Designing a nanobody against the biotin-pathway enzyme BioD

F210 is the residue to notice first on this face of the target: a large aromatic side chain on a strand, with I209 and I211 beside it and F212 and P213 following. Around this greasy strip lie charged residues, D198 and R201 on one helix and D236 on another, while the loop from P205 to P208 borders the site. A binder must therefore cover oily ground and still satisfy charged and polar neighbors. The target is ATP-dependent dethiobiotin synthetase BioD from a Schekmanbacteria bacterium, an enzyme of biotin synthesis.

Target sequence: MKQKKSKAKGVFITGTDTEVGKTVIASSLAMHLVSRGIKVSVMKPIETGCKIRSKILAPADGINLKYASASDISLSQIVPSRYKNPLAPMPASRIEKKPVNLKRIKECFDTVKKIGDFCIVEGLGGIMVPITKDYFVRDMIKDFGFPLIIVARPLLGTINHTALTVEAAKKGKIKISAIVISGYNRKTKNIAEKTNPDVLRELFPEIPIFIFPKIERINSTTIRKEASSLLAPLADLLLQ

The binder is a nanobody, a single antibody domain that makes most of its contacts through three loops, CDR1, CDR2 and CDR3. Its residues are numbered straight along the chain, not by an antibody scheme.

Starting binder: EVQLVESGGGLVQAGGSLRLSCVASGIIVSKYIMAWYRQPPGNERDWVATIWKERTNYADSVKGRFTVSRDNAKNTLYLQMNSLEPEDTATYYCWDNHENIWGQGTLVTVSS

Predicted complex (target, then binder):
Amino acid sequence: MKQKKSKAKGVFITGTDTEVGKTVIASSLAMHLVSRGIKVSVMKPIETGCKIRSKILAPADGINLKYASASDISLSQIVPSRYKNPLAPMPASRIEKKPVNLKRIKECFDTVKKIGDFCIVEGLGGIMVPITKDYFVRDMIKDFGFPLIIVARPLLGTINHTALTVEAAKKGKIKISAIVISGYNRKTKNIAEKTNPDVLRELFPEIPIFIFPKIERINSTTIRKEASSLLAPLADLLLQ
Amino acid sequence: EVQLVESGGGLVQAGGSLRLSCVASGIIVSKYIMAWYRQPPGNERDWVATIWKERTNYADSVKGRFTVSRDNAKNTLYLQMNSLEPEDTATYYCWDNHENIWGQGTLVTVSS
């Protein structure tokens, strides 16, 4: 009798840097999975740089994830830790005099991962961002136990940043499912942008590399649904 | 310049078979993630199948009926479509993840 390997129950999405497109990739993947009838749960364990709305920290990334996943999970469980200052959690928690509650974060994760068929966790910043003095994003990835997607920029500097991220993940014995180059301009005249994907493929031949295009005008749900379909091959890789 | 040229579409009766081909130039099909998509008349483009290295994956609607494969010597991607149904009527596109390039498409019409 043929027996299939069990599929992954979730994925952790990290970036090579801040603002590399993690939320766009996570939201697009969630929308794609939902369109296939998969019950998706989402989490942004820590969000910094939250705007204040009526004395409440509004987590923009977490709100986007909740919308994209059509999730009924409360925003307080999706984003259990929030800071106003757009800093790493370690300094933000000190400035705001609000310690990072790792126990609460783990409790929320344990709840969130059990609710759906597939859990998407969006990390904050890059893999070596300090959450506390002795606890980095990499440690959270290890504790959550999900395979990793690394989101990278297409432009100059991305080779070094991606290689450092891969090295840090491998040192932590974290499985890397894919690298996603987000915001790629196919018509670019920039030599680095044109060649970077193949350089990364040469450096990491065991890691599938997906290119997600730059979308010039995203102003409707229909356009976001079309963009999310480009992640179908990545979704299938994760579900196997 | 990267180009993807699909062929093998046509009119076929329900229950029939077709084999689509995608000949690539300017890119090596064995090196990159390659996929088939289809666009039914008046609808959005839907994912059909993906191949990367030895791994293949299929949309639920075609699983067991369609097979994606490649011939590295001919730099050609194939889609073998069996047990065709009228709902399989669409323009079929070859897609390359590296350049995010589509071919011109090949029309498959399945009559009842």

The structures here are computer models, and the effects on binding were predicted from those modelled interfaces, not measured. In the starting model, the binder's Y32 in CDR1 hydrogen-bonded to target D198, and I33 lay against F210. In CDR2, W52 covered I207 and P208, K53 hydrogen-bonded to the backbone of P205, and N57 rested on D236. In CDR3, W95 sat against P233 and I101 against R186. Each candidate below was built from the best design so far.

The first candidate carried two CDR3 swaps, N97L + I101S. N97 had only grazed R201, I209, F210 and I211, while I101 had leaned on R186. Introduced into the binder, N97L + I101S gave a predicted affinity that was compromised, so the starting design stayed in place. The model did not settle on a trustworthy placement for either new side chain, so the contacts explain little, and the two swaps cannot be told apart.

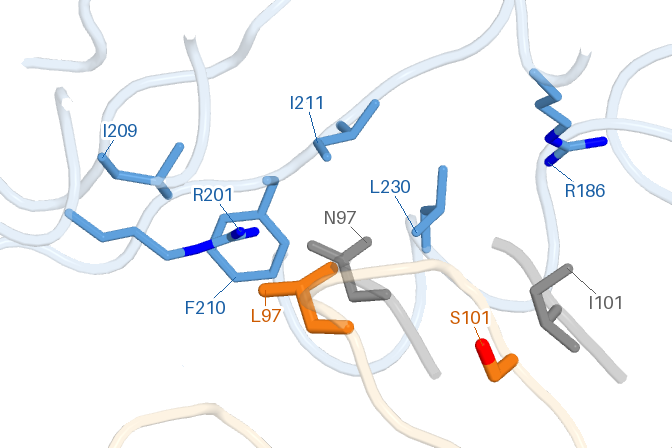
Close-up of N97L + I101S, with the old side chains in gray, the new ones in orange and target residues including R186, F210 and I211 in blue. Each close-up shows one of several predicted models, with close polar atoms joined by dashes; the description keeps to bonds found in a majority of the models.

The next candidate made one swap in CDR2, R55G, which removed a long, positively charged side chain that made only slight contact with L237 and Q240. With R55G, the binder was predicted to hold the target more firmly, and it became the best design so far. G55 itself made no lasting contact. Instead the whole binder shifted: I33 gained I209, and W52 gained L237 and a hydrogen bond to the backbone of E206. Perhaps losing the bulky arginine allowed this closer fit.

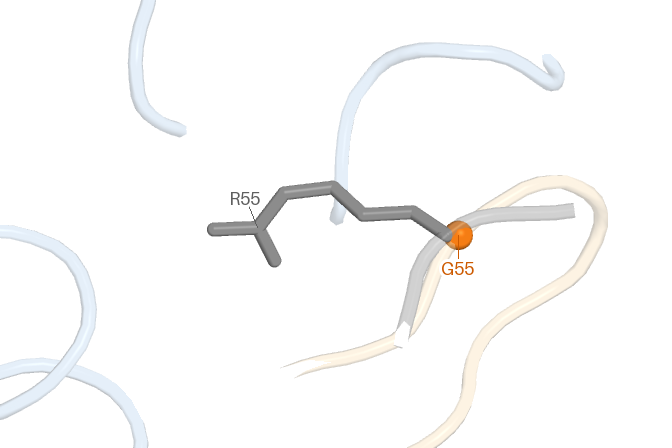
Close-up of R55G, with the old binder laid onto the new pose; no target residue is close enough to be drawn.

Y32D + N100Y came next, pairing a CDR1 swap with a CDR3 swap. In the current best, Y32 lay against R201 and N100 hydrogen-bonded to S229. Versus the best design so far, the Y32D + N100Y variant was probably much the weaker binder, and it was dropped. Neither new residue was placed reliably, so the model offers no clear reason, and the loss cannot be pinned on either swap.

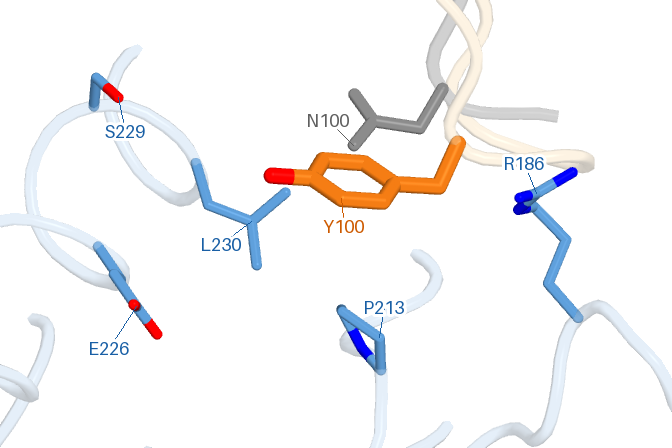
Close-up of N100Y from this pair, with target residues including R186, P213 and S229.

Another candidate combined two CDR2 swaps, E54G + N57R. E54 lay against P205, and the two residues shared a hydrogen bond between their backbones; N57 touched L237 and hydrogen-bonded to Q240. Flag on E54G + N57R: a large possible affinity loss, by prediction. The best design was unchanged. With no dependable placement for G54 or R57, the cause stays open, though arginine is much bulkier than asparagine and may have been hard to fit.

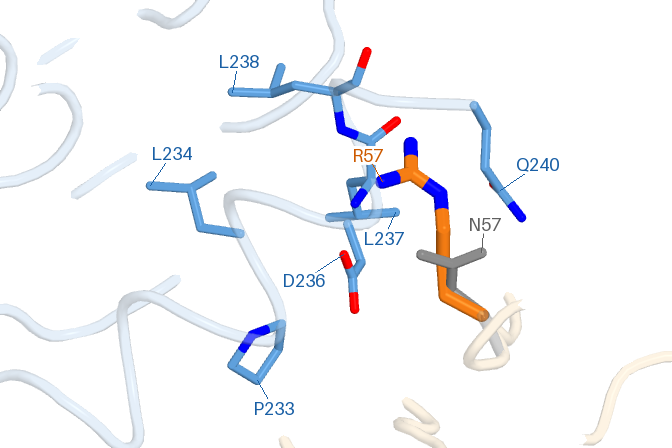
Close-up of N57R, laid onto the earlier design's pose, with target residues including D236, L237 and Q240.

The single swap I33Y tested the CDR1 residue that pressed on P208, I209 and F210. Introduced into the binder, I33Y gave a predicted affinity that was severely compromised, and isoleucine was kept. The model lost confidence in where Y33 belonged. Tyrosine is larger than isoleucine and carries a polar hydroxyl, so a likely reason is that it suited this greasy patch poorly.

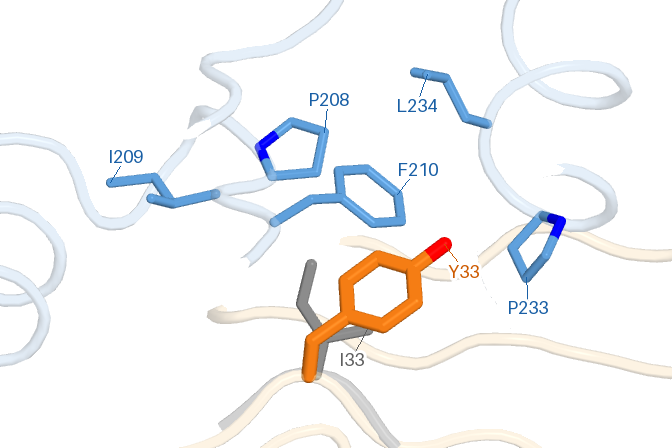
Close-up of I33Y, laid onto the earlier design's pose, with target residues including P208, I209 and F210.

K53G then removed a whole side chain from CDR2, one that had lain along P205. With K53G, the binder was predicted to hold the target far less firmly, so K53 stayed. Glycine has no side chain with which to cover P205, which probably contributed, although the new pose was too uncertain to show what replaced the contact.

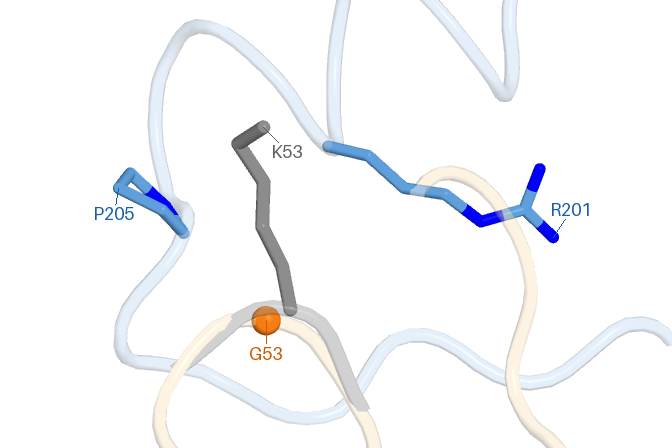
Close-up of K53G, laid onto the earlier design's pose, with target residues R201 and P205.

K53R + E54G kept a positive charge at position 53 and removed the negative one next door. Both old residues lay against P205, and E54 also had its backbone-to-backbone hydrogen bond there. Versus the best design so far, the K53R + E54G variant was probably the weaker binder, and it was not carried forward. R53 still covered P205, but G54 only brushed it. W52 lost its hydrogen bond to the backbone of E206, and N57 no longer touched L237. These losses, more than the retained charge, plausibly account for the result.

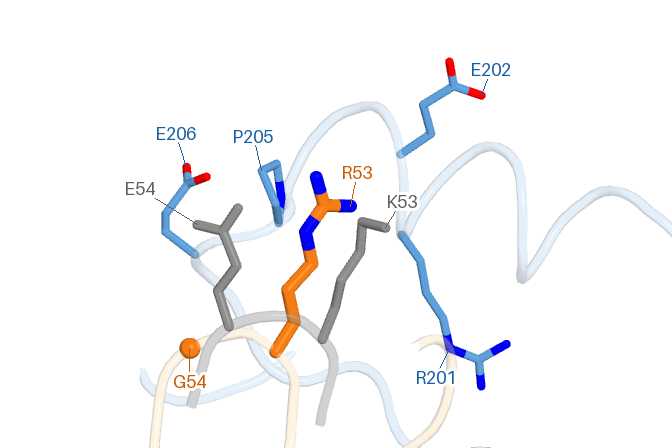
Close-up of K53R + E54G, with target residues including P205 and E206.

N97L returned, this time alone. Since the binder's shift, N97 had become busier: its backbone hydrogen-bonded to R186, its side chain hydrogen-bonded to the backbone of I211, and it lay against F210 and I211. Flag on N97L: a large possible affinity loss, by prediction. Asparagine was retained. L97 had no reliable placement, but a leucine side chain cannot form hydrogen bonds, so the link to I211 could not have been kept as it was.

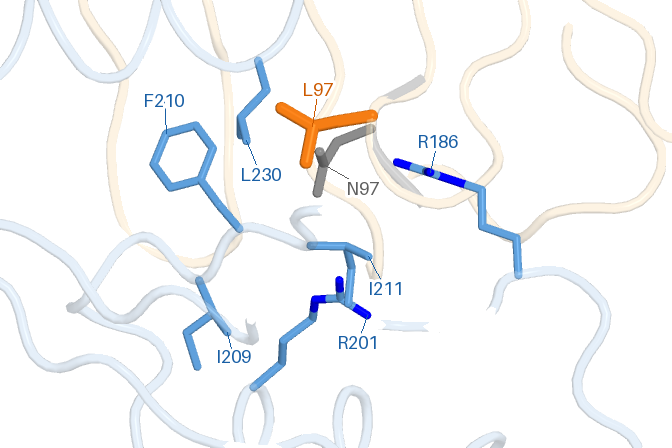
Close-up of N97L, laid onto the earlier design's pose, with target residues including R186, F210 and I211.

K53R + E54G was then tried again with a third swap, N100Y. As before, K53 and E54 met P205, and N100 hydrogen-bonded to S229. Introduced into the binder, K53R + E54G + N100Y gave a predicted affinity that was improved, and all three swaps were carried forward. Y100 covered Y184, R186, I211 and P213 and hydrogen-bonded to the backbone of I211. R53 reached the backbones of P205 and E206, while G54 made no steady contact. The pose shifted, with I33 now against L230. Because the CDR2 pair alone had been predicted to be weaker, N100Y appears to be what turned the result, probably through its broad aromatic surface.

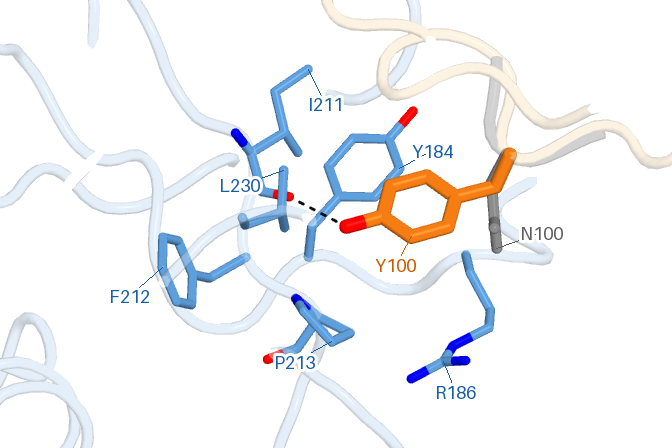
Close-up of N100Y, with the old binder laid onto the new pose and target residues including Y184, R186, I211 and P213.

In N57R + A59G, both swaps were in CDR2. N57 now hydrogen-bonded to D236 and to the backbone of A232, and lay against A232 and P233; A59 had no steady contact. With N57R + A59G, the binder was predicted to hold the target far less firmly, and neither swap was kept. The binder shifted, R57 turned to L237 and Q240, and Y32 lost its packing against D198. R57 also came near K175, another positive charge, which may have hurt.

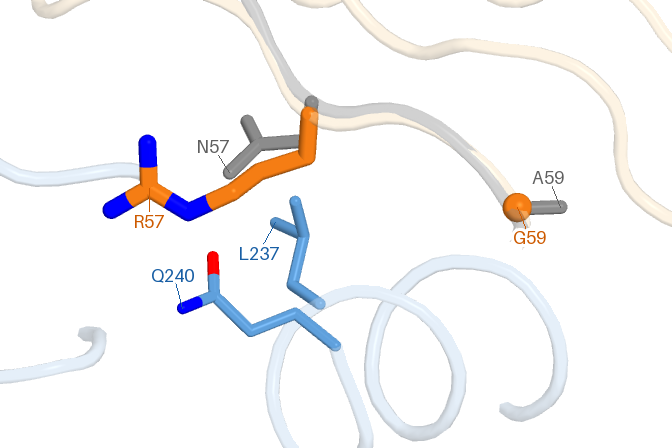
Close-up of N57R + A59G, with the old binder laid onto the new pose and target residues L237 and Q240.

N57L + N97A replaced two polar residues with greasy ones. N57 had the contacts just described, and N97 hydrogen-bonded to the backbone of I211 while touching I211 and L230. Versus the best design so far, the N57L + N97A variant was probably much the weaker binder, and the best design stood. Neither new residue was placed with confidence, but neither side chain can hydrogen-bond, a plausible shared fault.

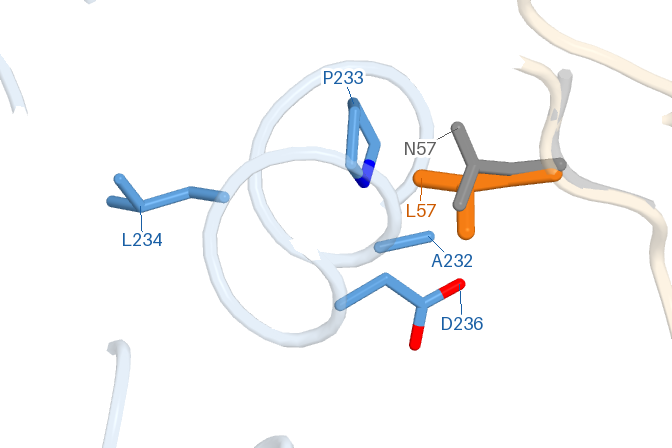
Close-up of N57L, laid onto the earlier design's pose, with target residues A232, P233, L234 and D236.

Y32D + A59G came next. Y32 hydrogen-bonded to D198 and lay against both D198 and R201, while A59 remained free of steady contact. Flag on Y32D + A59G: a large possible affinity loss, by prediction. The earlier tyrosine and alanine remained. D32 merely grazed R201, and G59 touched nothing steadily. An aspartate is smaller than tyrosine and shares the negative charge of D198, so lost contact and repulsion are both possible causes.

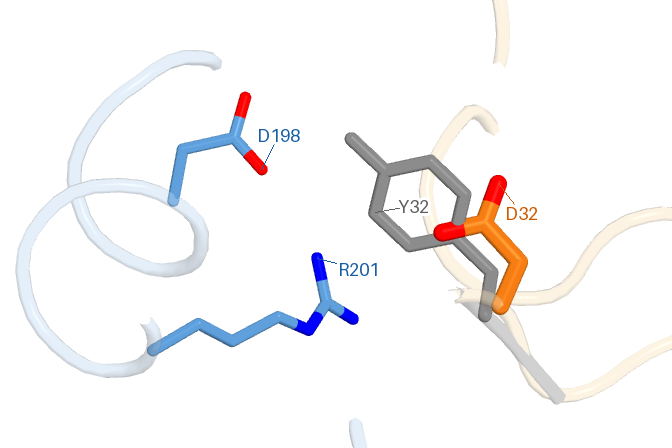
Close-up of Y32D, with target residues D198 and R201.

A35D + N57P + Y100A changed all three loops. A35 in CDR1 only skimmed S229; N57 still held A232, P233 and D236; Y100 still covered Y184, R186, I211 and P213. Introduced into the binder, A35D + N57P + Y100A gave a predicted affinity that was severely compromised, and nothing was adopted. None of the new residues had a dependable position. Alanine is far too small to replace tyrosine's contacts, but the swaps cannot be judged separately.

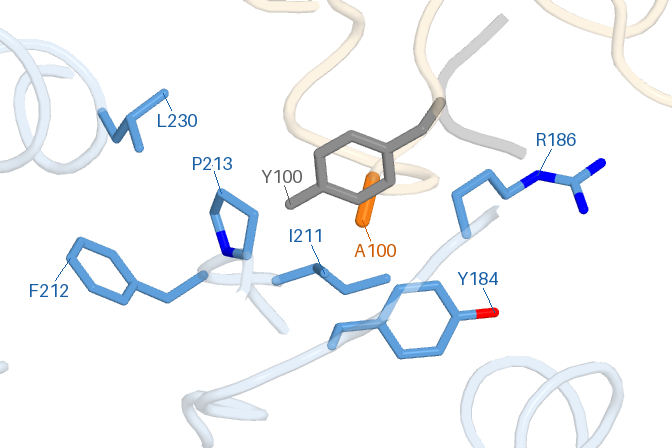
Close-up of Y100A, with target residues including Y184, R186, I211 and P213.

Y32R + N57H returned to two tested positions with different chemistry. Y32 still hydrogen-bonded to D198, and N57 to D236 and the backbone of A232. With Y32R + N57H, the binder was predicted to hold the target more firmly, and both swaps entered the best design so far. R32 formed a salt bridge with D198, despite lying near the like-charged R201. H57 kept its hydrogen bond to D236 and its packing on A232 and P233. In CDR3, H98 gained P197 and hydrogen bonds to Y184 and the backbone of K194. The new salt bridge is a likely contributor, though the swaps were not separated.

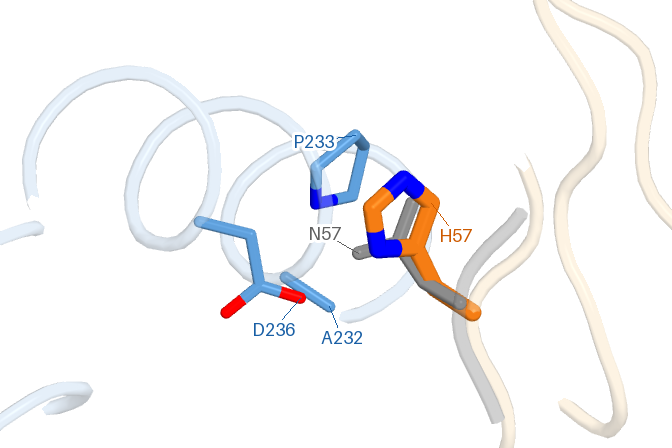
Close-up of N57H, with target residues A232, P233 and D236.

H98R placed an arginine at that busy CDR3 position. H98 hydrogen-bonded to R201 and the backbone of K194, bonded through its own backbone to Y184, and lay against P197, D198, R201 and I211. Versus the best design so far, the H98R variant was probably much the weaker binder, and histidine was kept. R98 made its own salt bridge with D198, but R32 lost its bridge there, and the contacts with Y184 and I211 disappeared. One likely reason is that the two arginines competed for a single aspartate, with R201 adding more positive charge nearby.

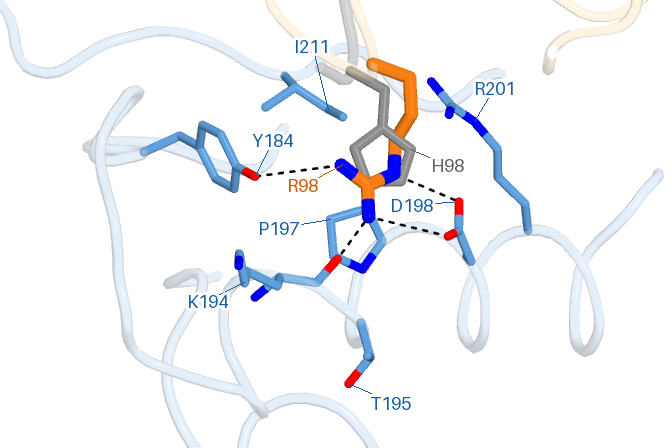
Close-up of H98R, with target residues including Y184, K194, D198 and R201.

The overall best was therefore the design carrying Y32R, K53R, E54G, R55G, N57H and N100Y, predicted to bind far better than the starting binder.

Final binder: EVQLVESGGGLVQAGGSLRLSCVASGIIVSKRIMAWYRQPPGNERDWVATIWRGGTHYADSVKGRFTVSRDNAKNTLYLQMNSLEPEDTATYYCWDNHEYIWGQGTLVTVSS

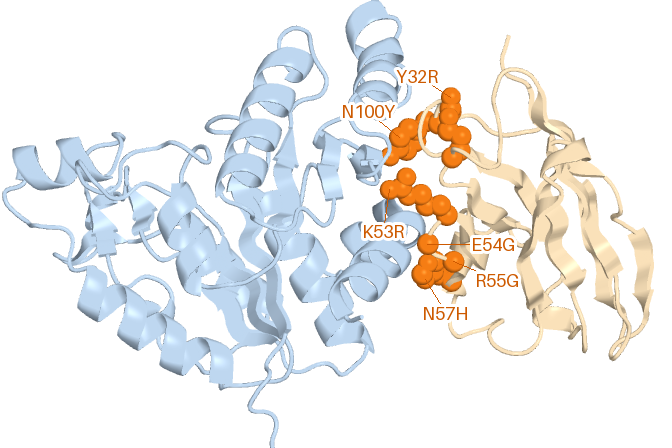
The whole final complex, with the target in pale blue, the binder in pale orange and the side chains that differ from the start as orange spheres.

Taken together, the predictions favor a binder that covers the greasy strip and meets the charges around it. Position 33 favors isoleucine against F210; tyrosine there was predicted to be much worse. Position 100 favors a broad aromatic that can cover Y184, R186, I211 and P213, although it did not rescue a candidate that also had aspartate at 32. Position 97 favors asparagine, which bonds to the backbone of I211; leucine alone fared badly, and alanine did so only in company. Position 98 favors histidine over arginine, at least when arginine already occupies 32. At 32, facing D198, tyrosine served and arginine came with a gain, while aspartate failed in both pairs that contained it. At 57, near D236, asparagine and histidine suited the site, whereas arginine, leucine and proline appeared only in losing combinations. Position 53 favors a long, positive side chain along the P205 loop, not glycine. At 55, glycine was preferred to arginine. Glycine at 54 is less certain, since it succeeded only alongside R53 and Y100. W47, W52 and W95 also supply greasy contact in the final model, but they were never varied. The things to avoid are losing side-chain hydrogen bonds at 97, crowding positive charges around D198, and trimming away side chains that cover the surface.